Stepwise changes to a nanobody against a YdhG-like protein

The target is a YdhG-like domain-containing protein from unclassified Bacteroidota: MLGKYNHVDEYMQHLPSWMQPVFNQVRMLLLTFPEVTEKIRYNTPFYDCNGKMMIYFTVFQKTKLVLGFCNGYLLTDDVGILLHNQKQKYIRHWEFMHGAFIQDELLVQYIQQAINVSIHLQQTKHERKTR

The starting design is a 113-residue nanobody: QVQLQESGGGLVQPGGSLRLSCAASGTIYMGPYMGWYRQAPGKERELVASILLPGDISYAESVEGRFTISRDNVKNTLYLQMNSLKPEDTAMYYCRDESYDSWGQGTQVTVSS

The predicted pose of the binder on its target:
Amino acid sequence: MLGKYNHVDEYMQHLPSWMQPVFNQVRMLLLTFPEVTEKIRYNTPFYDCNGKMMIYFTVFQKTKLVLGFCNGYLLTDDVGILLHNQKQKYIRHWEFMHGAFIQDELLVQYIQQAINVSIHLQQTKHERKTR
Amino acid sequence: QVQLQESGGGLVQPGGSLRLSCAASGTIYMGPYMGWYRQAPGKERELVASILLPGDISYAESVEGRFTISRDNVKNTLYLQMNSLKPEDTAMYYCRDESYDSWGQGTQVTVSS
């Protein structure tokens, strides 16, 4: 049931039960970064970097918990974890299926990369507007 | 359960324009990944346009430059602006919430001289 969620905890409680521990583990890693703020956008949890959209959760096909990287096209993905279909220009997905093992160190590396990209894009945009 | 309802279809001459709308009913909100599909008689349903968040938009090659997908998050409504319509665009048009695998009932678009 997809009602309007005012808090991320509400969203999590409506996930399939197997997704809840995966969601909580990833969420806790995201929130260890001081640049990251959590809020609801498009009725889903978003993790902004200094006020700009960076990472979000969603559910895909009711069988996958998805971590979306808004600027995923700019991330280096040597291990090939980020998924891309031909129709997505910018966003890349890290999908978690039932029974997924989460490698915290790898996930932290991707989150840090996303933060660095977001900061770089924000700085470059500011400089071009002749400050 | 997301209930989606399309509207804005109709009969139009070649070269004309239509704007389709897709509204989620009740207290249900559209997810971050939405799409428009179409199905002509005797053909398979095909993706026409998709929007993943406001910034990641794509189109089928046959409609690029003529159709524009957009969404209004305040009204919780998805749109498809269709310009320069051709007889080949005649189809039943469906909106879909890709994240929750929900479909609308469809709205008919007929382009004939």

Numbering runs sequentially along each chain, without an antibody scheme. All structures and binding effects here are computed, not measured.

In CDR2, binder L53 lies against target Y42, F46, Y56 and I91, while binder D56 hydrogen-bonds to the backbone of the target loop at K89, Y90 and I91. CDR1 reaches target T44 and F60, and CDR3 reaches target T58. Each step modifies the template, meaning the best design so far.

Step 1 is P32V/P54D, replacing prolines that touch target T44 and Y42, respectively. With the template as the baseline, the pair sharply lowers predicted affinity. No reliable pose emerges, so contacts cannot explain the loss.

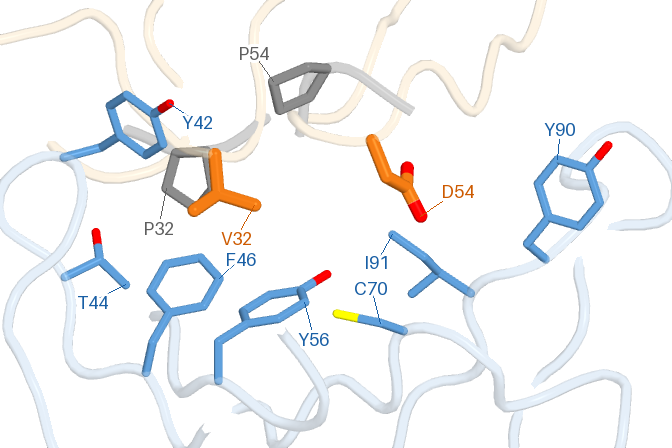
P32V/P54D near target Y42 and T44, with old side chains gray, new ones orange and target residues blue. Dashes in these pictures mark polar contacts in a single prediction; the text follows the consensus of the predictions, so the two can differ.

Step 2 is P32L/G55I. Binder P32 rests on target T44, and G55 grazes target Y90. Bearing these substitutions, the binder is predicted to bind far more strongly, and it becomes the template. L32 meets target Y42, T44 and Y56, and I55 meets target M53, C70, Y90 and I91. The added nonpolar burial probably outweighs a lost hydrogen bond from binder S99 to target T58, though neither change is tested alone.

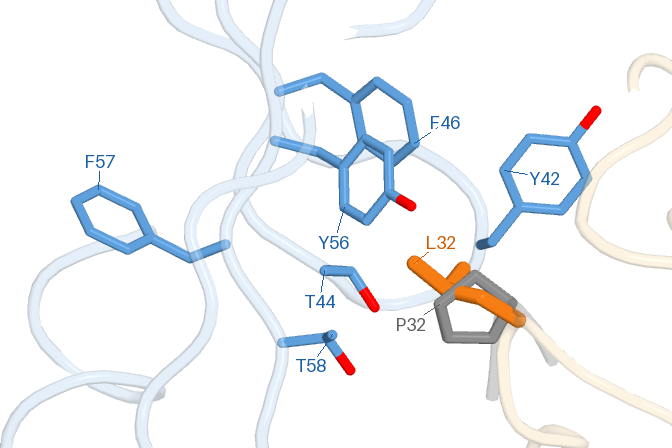
P32L beside target Y42, T44 and Y56.

Step 3 is Y29V/L53P/I55W. Binder Y29 touches target K4 and N43, L53 the target's aromatic cluster (Y42, F46, Y56), and I55 the patch around target C70. These changes greatly reduce predicted affinity. V29 keeps the same partners, but P53 only skims the cluster and W55 leaves the patch for target Y42. Proline may offer too little reach and tryptophan too much bulk.

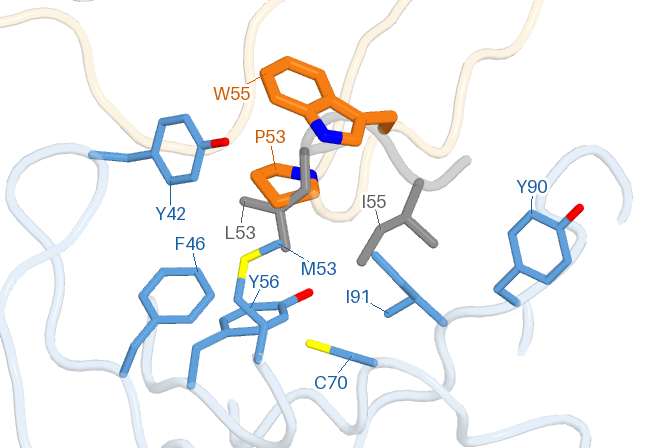
L53P/I55W among target Y42, F46, C70 and I91.

Step 4 is I55D/S99N. Binder I55 occupies the target's C70 patch, and S99 shares a backbone hydrogen bond with target Q61. The modelled interface afterward is plausibly much less stable. The binder docks differently, with D55 salt-bridged to target K52 and N99 bonded to the target's K89–I91 backbone. A charge likely suits the nonpolar patch poorly.

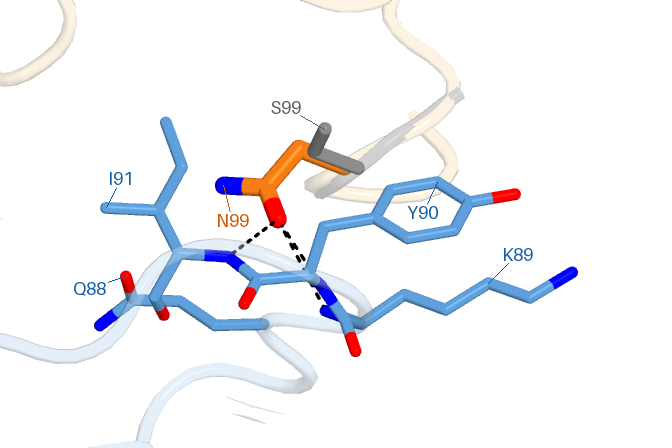
S99N near target K89, Y90 and I91, with the old binder laid onto the new pose.

Step 5 is Y29I/Y33K. Binder Y29 lies on target K4 and N43, and Y33 hydrogen-bonds to target N85. Relative to the template, predicted affinity falls steeply. The variant has no dependable pose, leaving the cause open.

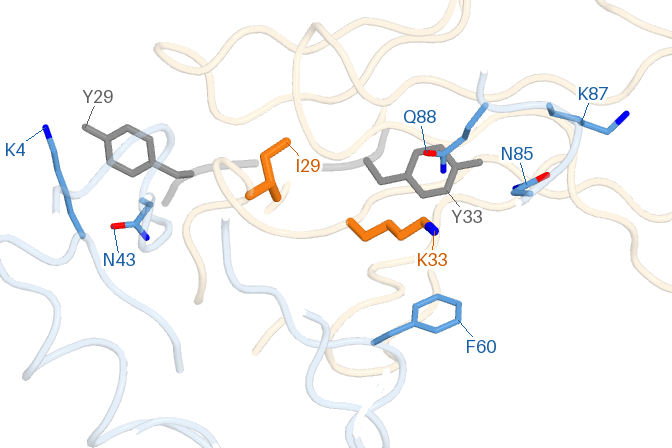
Y29I/Y33K with target K4, N43 and N85.

Step 6 is M30L/Y33K/D56N. Binder M30 has no steady partner, Y33 bonds to target N85, and D56 holds the target's K89–I91 backbone. With these substitutions, the binder is expected to bind far less strongly. It cannot be placed with confidence. Asparagine may accept backbone hydrogen bonds less well than aspartate, but Y33K could equally be responsible.

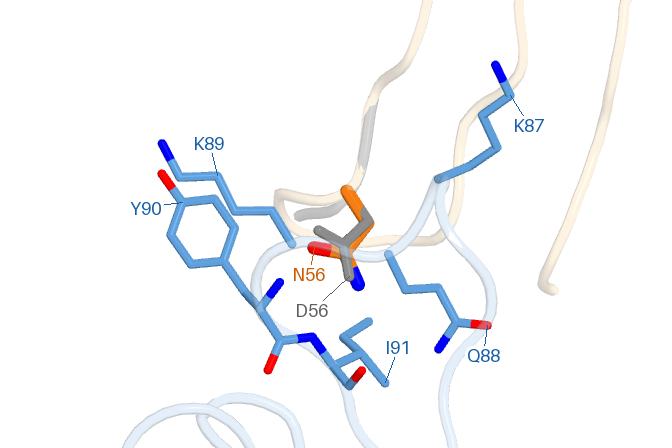
D56N by target K89, Y90 and I91, with the variant laid onto the earlier pose.

Step 7 is L53M/S58D. Binder L53 sits against the target's aromatic cluster and I91, and S58 against target K87. The effect is a large drop in computed affinity. M53 on the binder keeps the aromatics but loses target I91, while D58 still meets target K87. Leucine's branched shape may matter, though so small a contact difference hardly explains the drop.

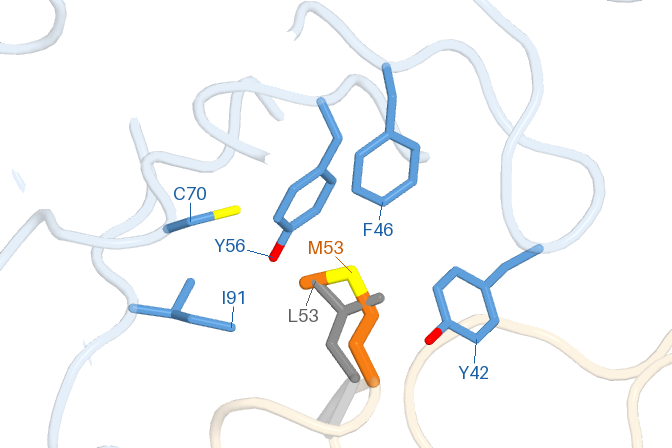
L53M among target Y42, F46, Y56 and I91.

Step 8 is L32R/D56E. Binder L32 contacts target Y42, T44 and Y56, and D56 bonds to the target's K89–I91 loop. The resulting interface is predicted to be far less stable. No convincing pose forms. One possible cost is placing a charged arginine against a largely aromatic surface.

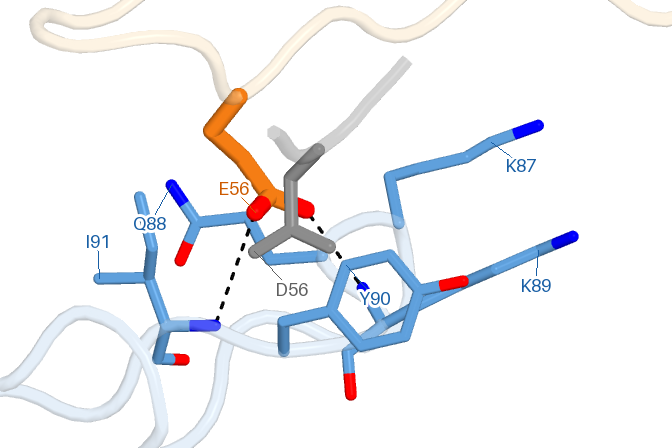
D56E beside target residues K87 through I91.

Step 9 is L32H/S58G. Binder L32 touches target Y42, T44 and Y56, and S58 touches target K87. Against the template, the pair lowers predicted affinity. H32 bonds to the backbone of target Y42 and contacts target T44, F46, Y56 and T58. G58 nearly lets go of target K87, which gains a backbone hydrogen bond with binder Y59. Burying a polar ring or loosening the chain with glycine may cost more than the new bonds return.

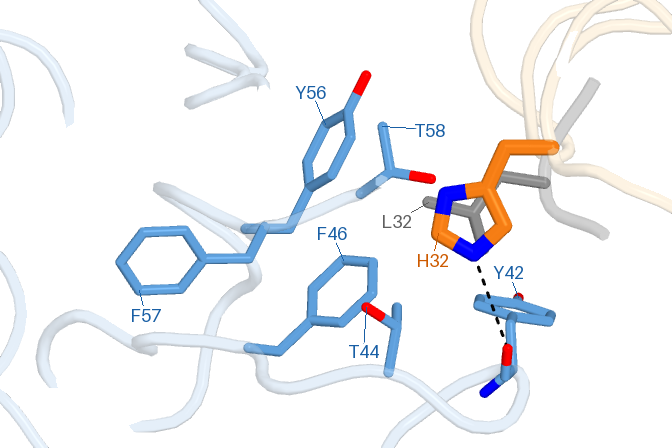
L32H with target Y42, T44, F46 and Y56.

Step 10 is Y29K/L53Y. Binder Y29 meets target K4 and N43, and L53 nestles in the target's aromatic cluster. Carrying both changes, the binder is predicted to bind much more weakly. There is no trustworthy pose, so crowding of the cluster by tyrosine is only a guess.

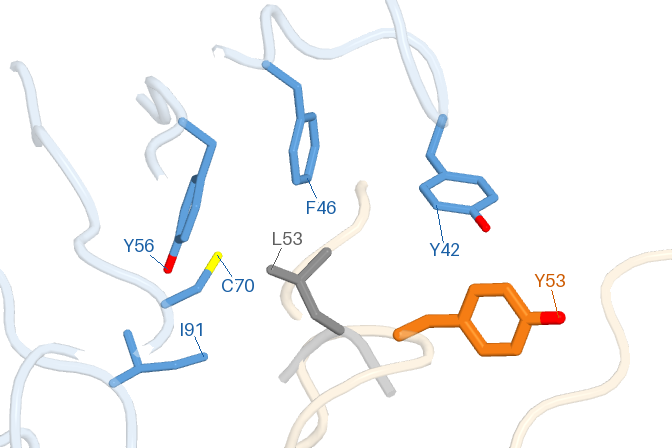
L53Y near target Y42, F46 and Y56.

Step 11 is M30S/L52Y/S58D. Binder M30 lacks a steady contact, L52 touches target Q88 and I91, and S58 touches target K87. Together the changes raise predicted affinity, and all three enter the template. Y52 lies on target K87 and Q88, while S30 and D58 make only glancing contacts. Binder Y33 trades its bond to target N85 for one to target Y56, and binder I28 gains target G3 and Y5 as binder Y29 loosens. The gain may come from this resettling. S58D also appeared in step 7, which makes L53M the likelier liability there.

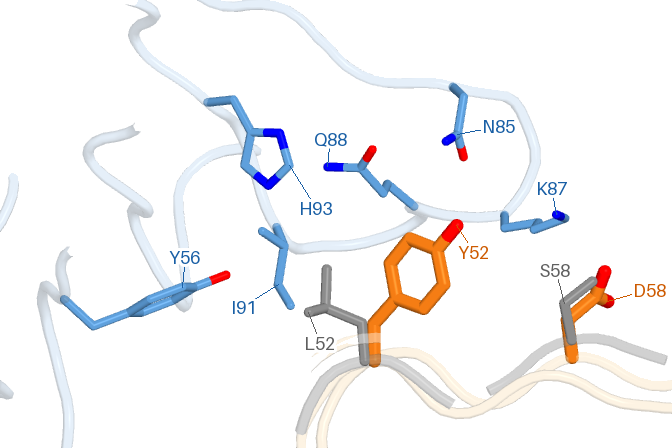
L52Y/S58D near target K87, Q88 and I91.

Step 12 is D56R/S99N/Y100L. Binder D56 holds the target's K89–I91 backbone, S99 engages target F60 and Q61, and Y100 brushes target V59 and Q61. The modelled interface is plausibly far less stable afterward. No reliable placement is found. Arginine cannot stand in for a carboxylate as a hydrogen-bond acceptor, which probably contributes.

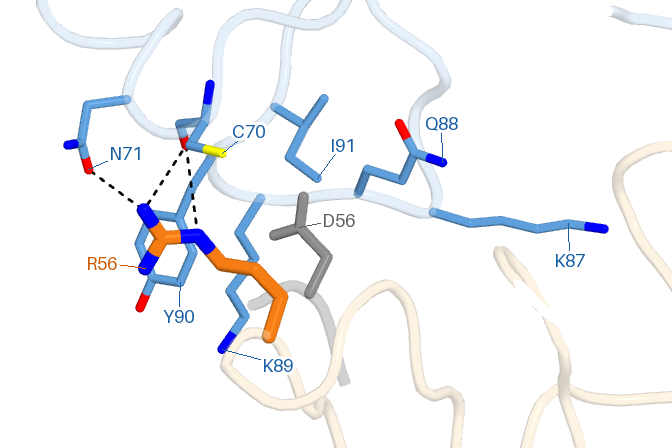
D56R beside target Q88, K89, Y90 and I91.

Step 13 is I28E/Y33Q. Binder I28 touches target G3 and Y5, while Y33 bonds to target Y56 and H93 and leans on target F60. Compared with the template, predicted affinity is much lower. E28 forms a salt bridge with target K62, but Q33 finds no lasting partner. Losing the ring's contacts likely outweighs both the bridge and new contacts from binder L32 and Y52.

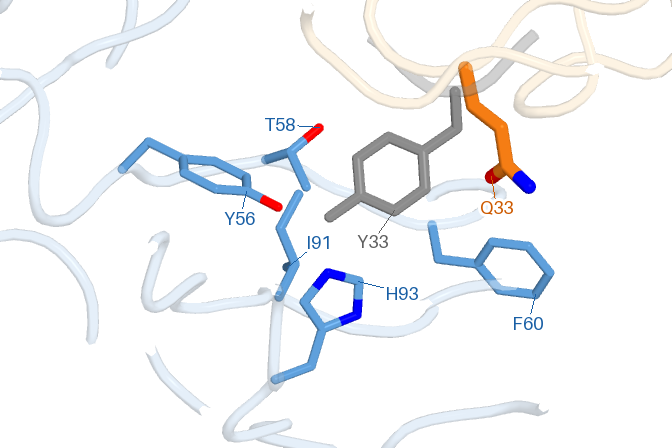
Y33Q with target Y56, F60 and H93.

Step 14 is Y29D/Y33G/D101S. Binder Y29 skims target L2, G3 and N43, Y33 engages target Y56, F60 and H93, and D101 grazes target Q61. So substituted, the binder is expected to bind far less strongly. D29 reaches target V59 and the K62 backbone, but G33 and S101 hold nothing steadily, and binder S99 loses its bond to target Q61. Removal of Y33 is again a plausible cause.

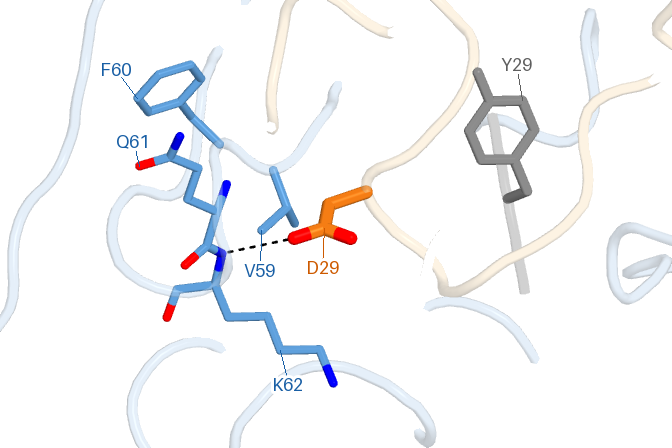
Y29D near target V59 and K62, with the old binder laid onto the new pose.

Step 15 is Y29S/D101Y. Binder Y29 lightly touches target L2, G3 and N43, as D101 does target Q61. The pair increases predicted affinity and is carried forward. S29 hydrogen-bonds to target Y11 and sits against target T58 and V59, while Y101 rests on target Q61. Binder I28 moves from target G3 and Y5 to target Y11, L15 and V59, although binder L32 loses target Y56. The smaller serine may let CDR1 settle against the target's helix, but its share cannot be separated from that of Y101.

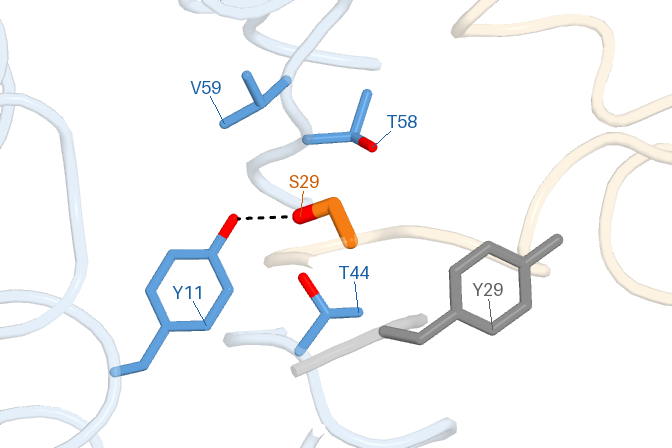
Y29S near target Y11, T58 and V59, with the old binder laid onto the new pose.

Step 16 is Y52W/D56E. Binder Y52 now hydrogen-bonds to target Y56 and H93, and D56 still holds the target's K89–I91 backbone. The interface after these changes is predicted to be less stable. E56 preserves the loop bonds, whereas W52 touches target Q88 and H93 without either of tyrosine's bonds. The missing hydroxyl is a likely cost, and the longer acid may add strain.

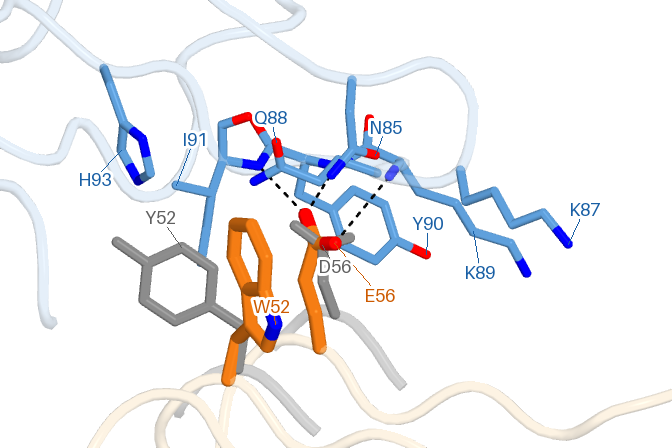
Y52W/D56E with target Q88, K89, I91 and H93.

Step 17 is Y52M/D56V, replacing the same binder residues, bonded to target Y56 and H93 and to the target loop. With the template as the baseline, computed affinity drops greatly. No pose is well defined, but neither new side chain seems able to reproduce those bonds.

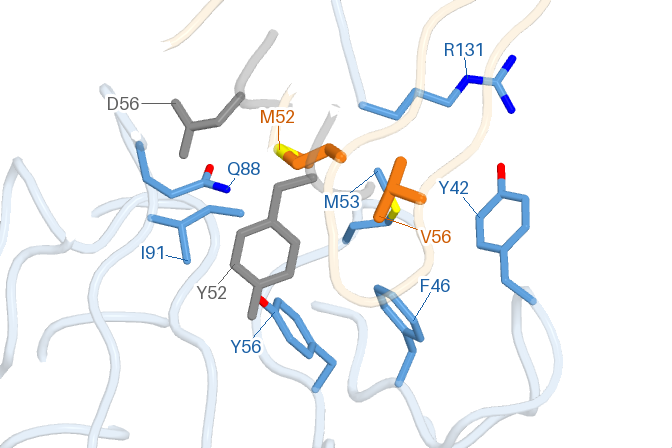
Y52M/D56V near target Y56, Q88 and I91.

Step 18 is S29R/Y33I/Y100K. Binder S29 bonds to target Y11, Y33 engages target F60 and N85, and Y100 lies on target Q61 and K62. Bearing these changes, the binder is predicted to bind much less strongly. The pose shifts: R29 only grazes target N43, I33 and K100 have no steady contacts, and binder I28 leaves target Y11, H14 and L15. Arginine's bulk and the loss of both rings may all contribute.

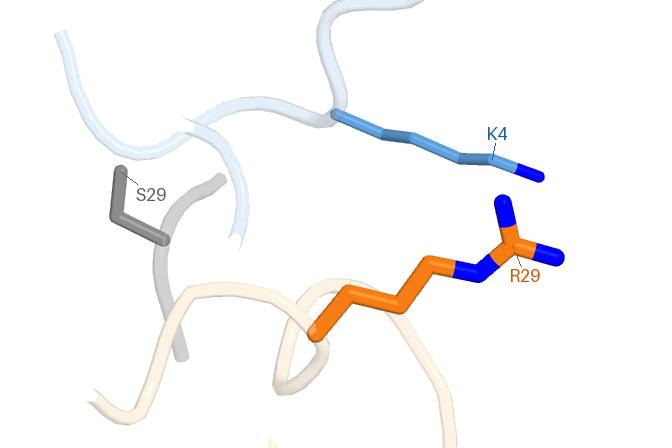
S29R near target K4, with the old binder laid onto the new pose.

The best design is the template from step 15, carrying Y29S/M30S/P32L/L52Y/G55I/S58D/D101Y. Its interface is confidently modelled, and its predicted binding is far stronger than at the start.

Final sequence: QVQLQESGGGLVQPGGSLRLSCAASGTISSGLYMGWYRQAPGKERELVASIYLPIDIDYAESVEGRFTISRDNVKNTLYLQMNSLKPEDTAMYYCRDESYYSWGQGTQVTVSS

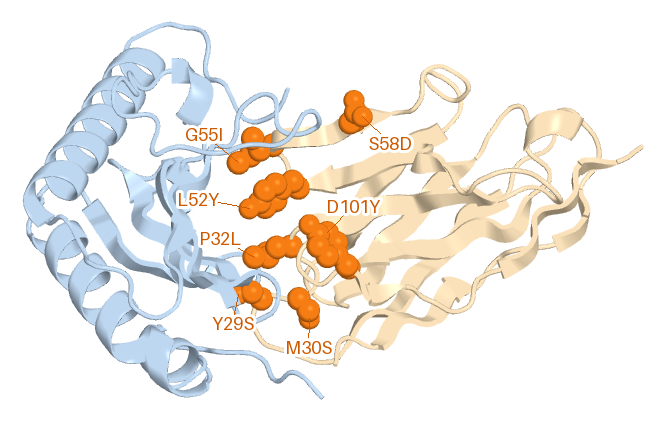
The final complex, with the target pale blue, the binder pale orange and side chains that differ from the start as orange spheres.

Against this target, the predictions favor branched nonpolar side chains at the center: binder L53 on target Y42, F46 and Y56, binder I55 on target M53, C70, Y90 and I91, and binder L32 by target T44. Beside these they favor a short acid, binder D56, against the target's K89–I91 backbone. Tyrosines at binder positions 33 and 52 supply both packing and hydrogen bonds, the first to target F60 and N85 and the second to target Y56 and H93. At the edge, the favored binder sets nonpolar I28 and small, polar S29 by target Y11, with S99, Y100 and Y101 along target Q61.

The predictions disfavor designs that replace binder Y33, L53 or D56, put polar or charged groups at 32 or 55, or bring large rings to 53 or 55. A new salt bridge or hydrogen bond does not by itself signal a gain. Because every change came with others, these preferences are firmer for the combinations than for any single residue.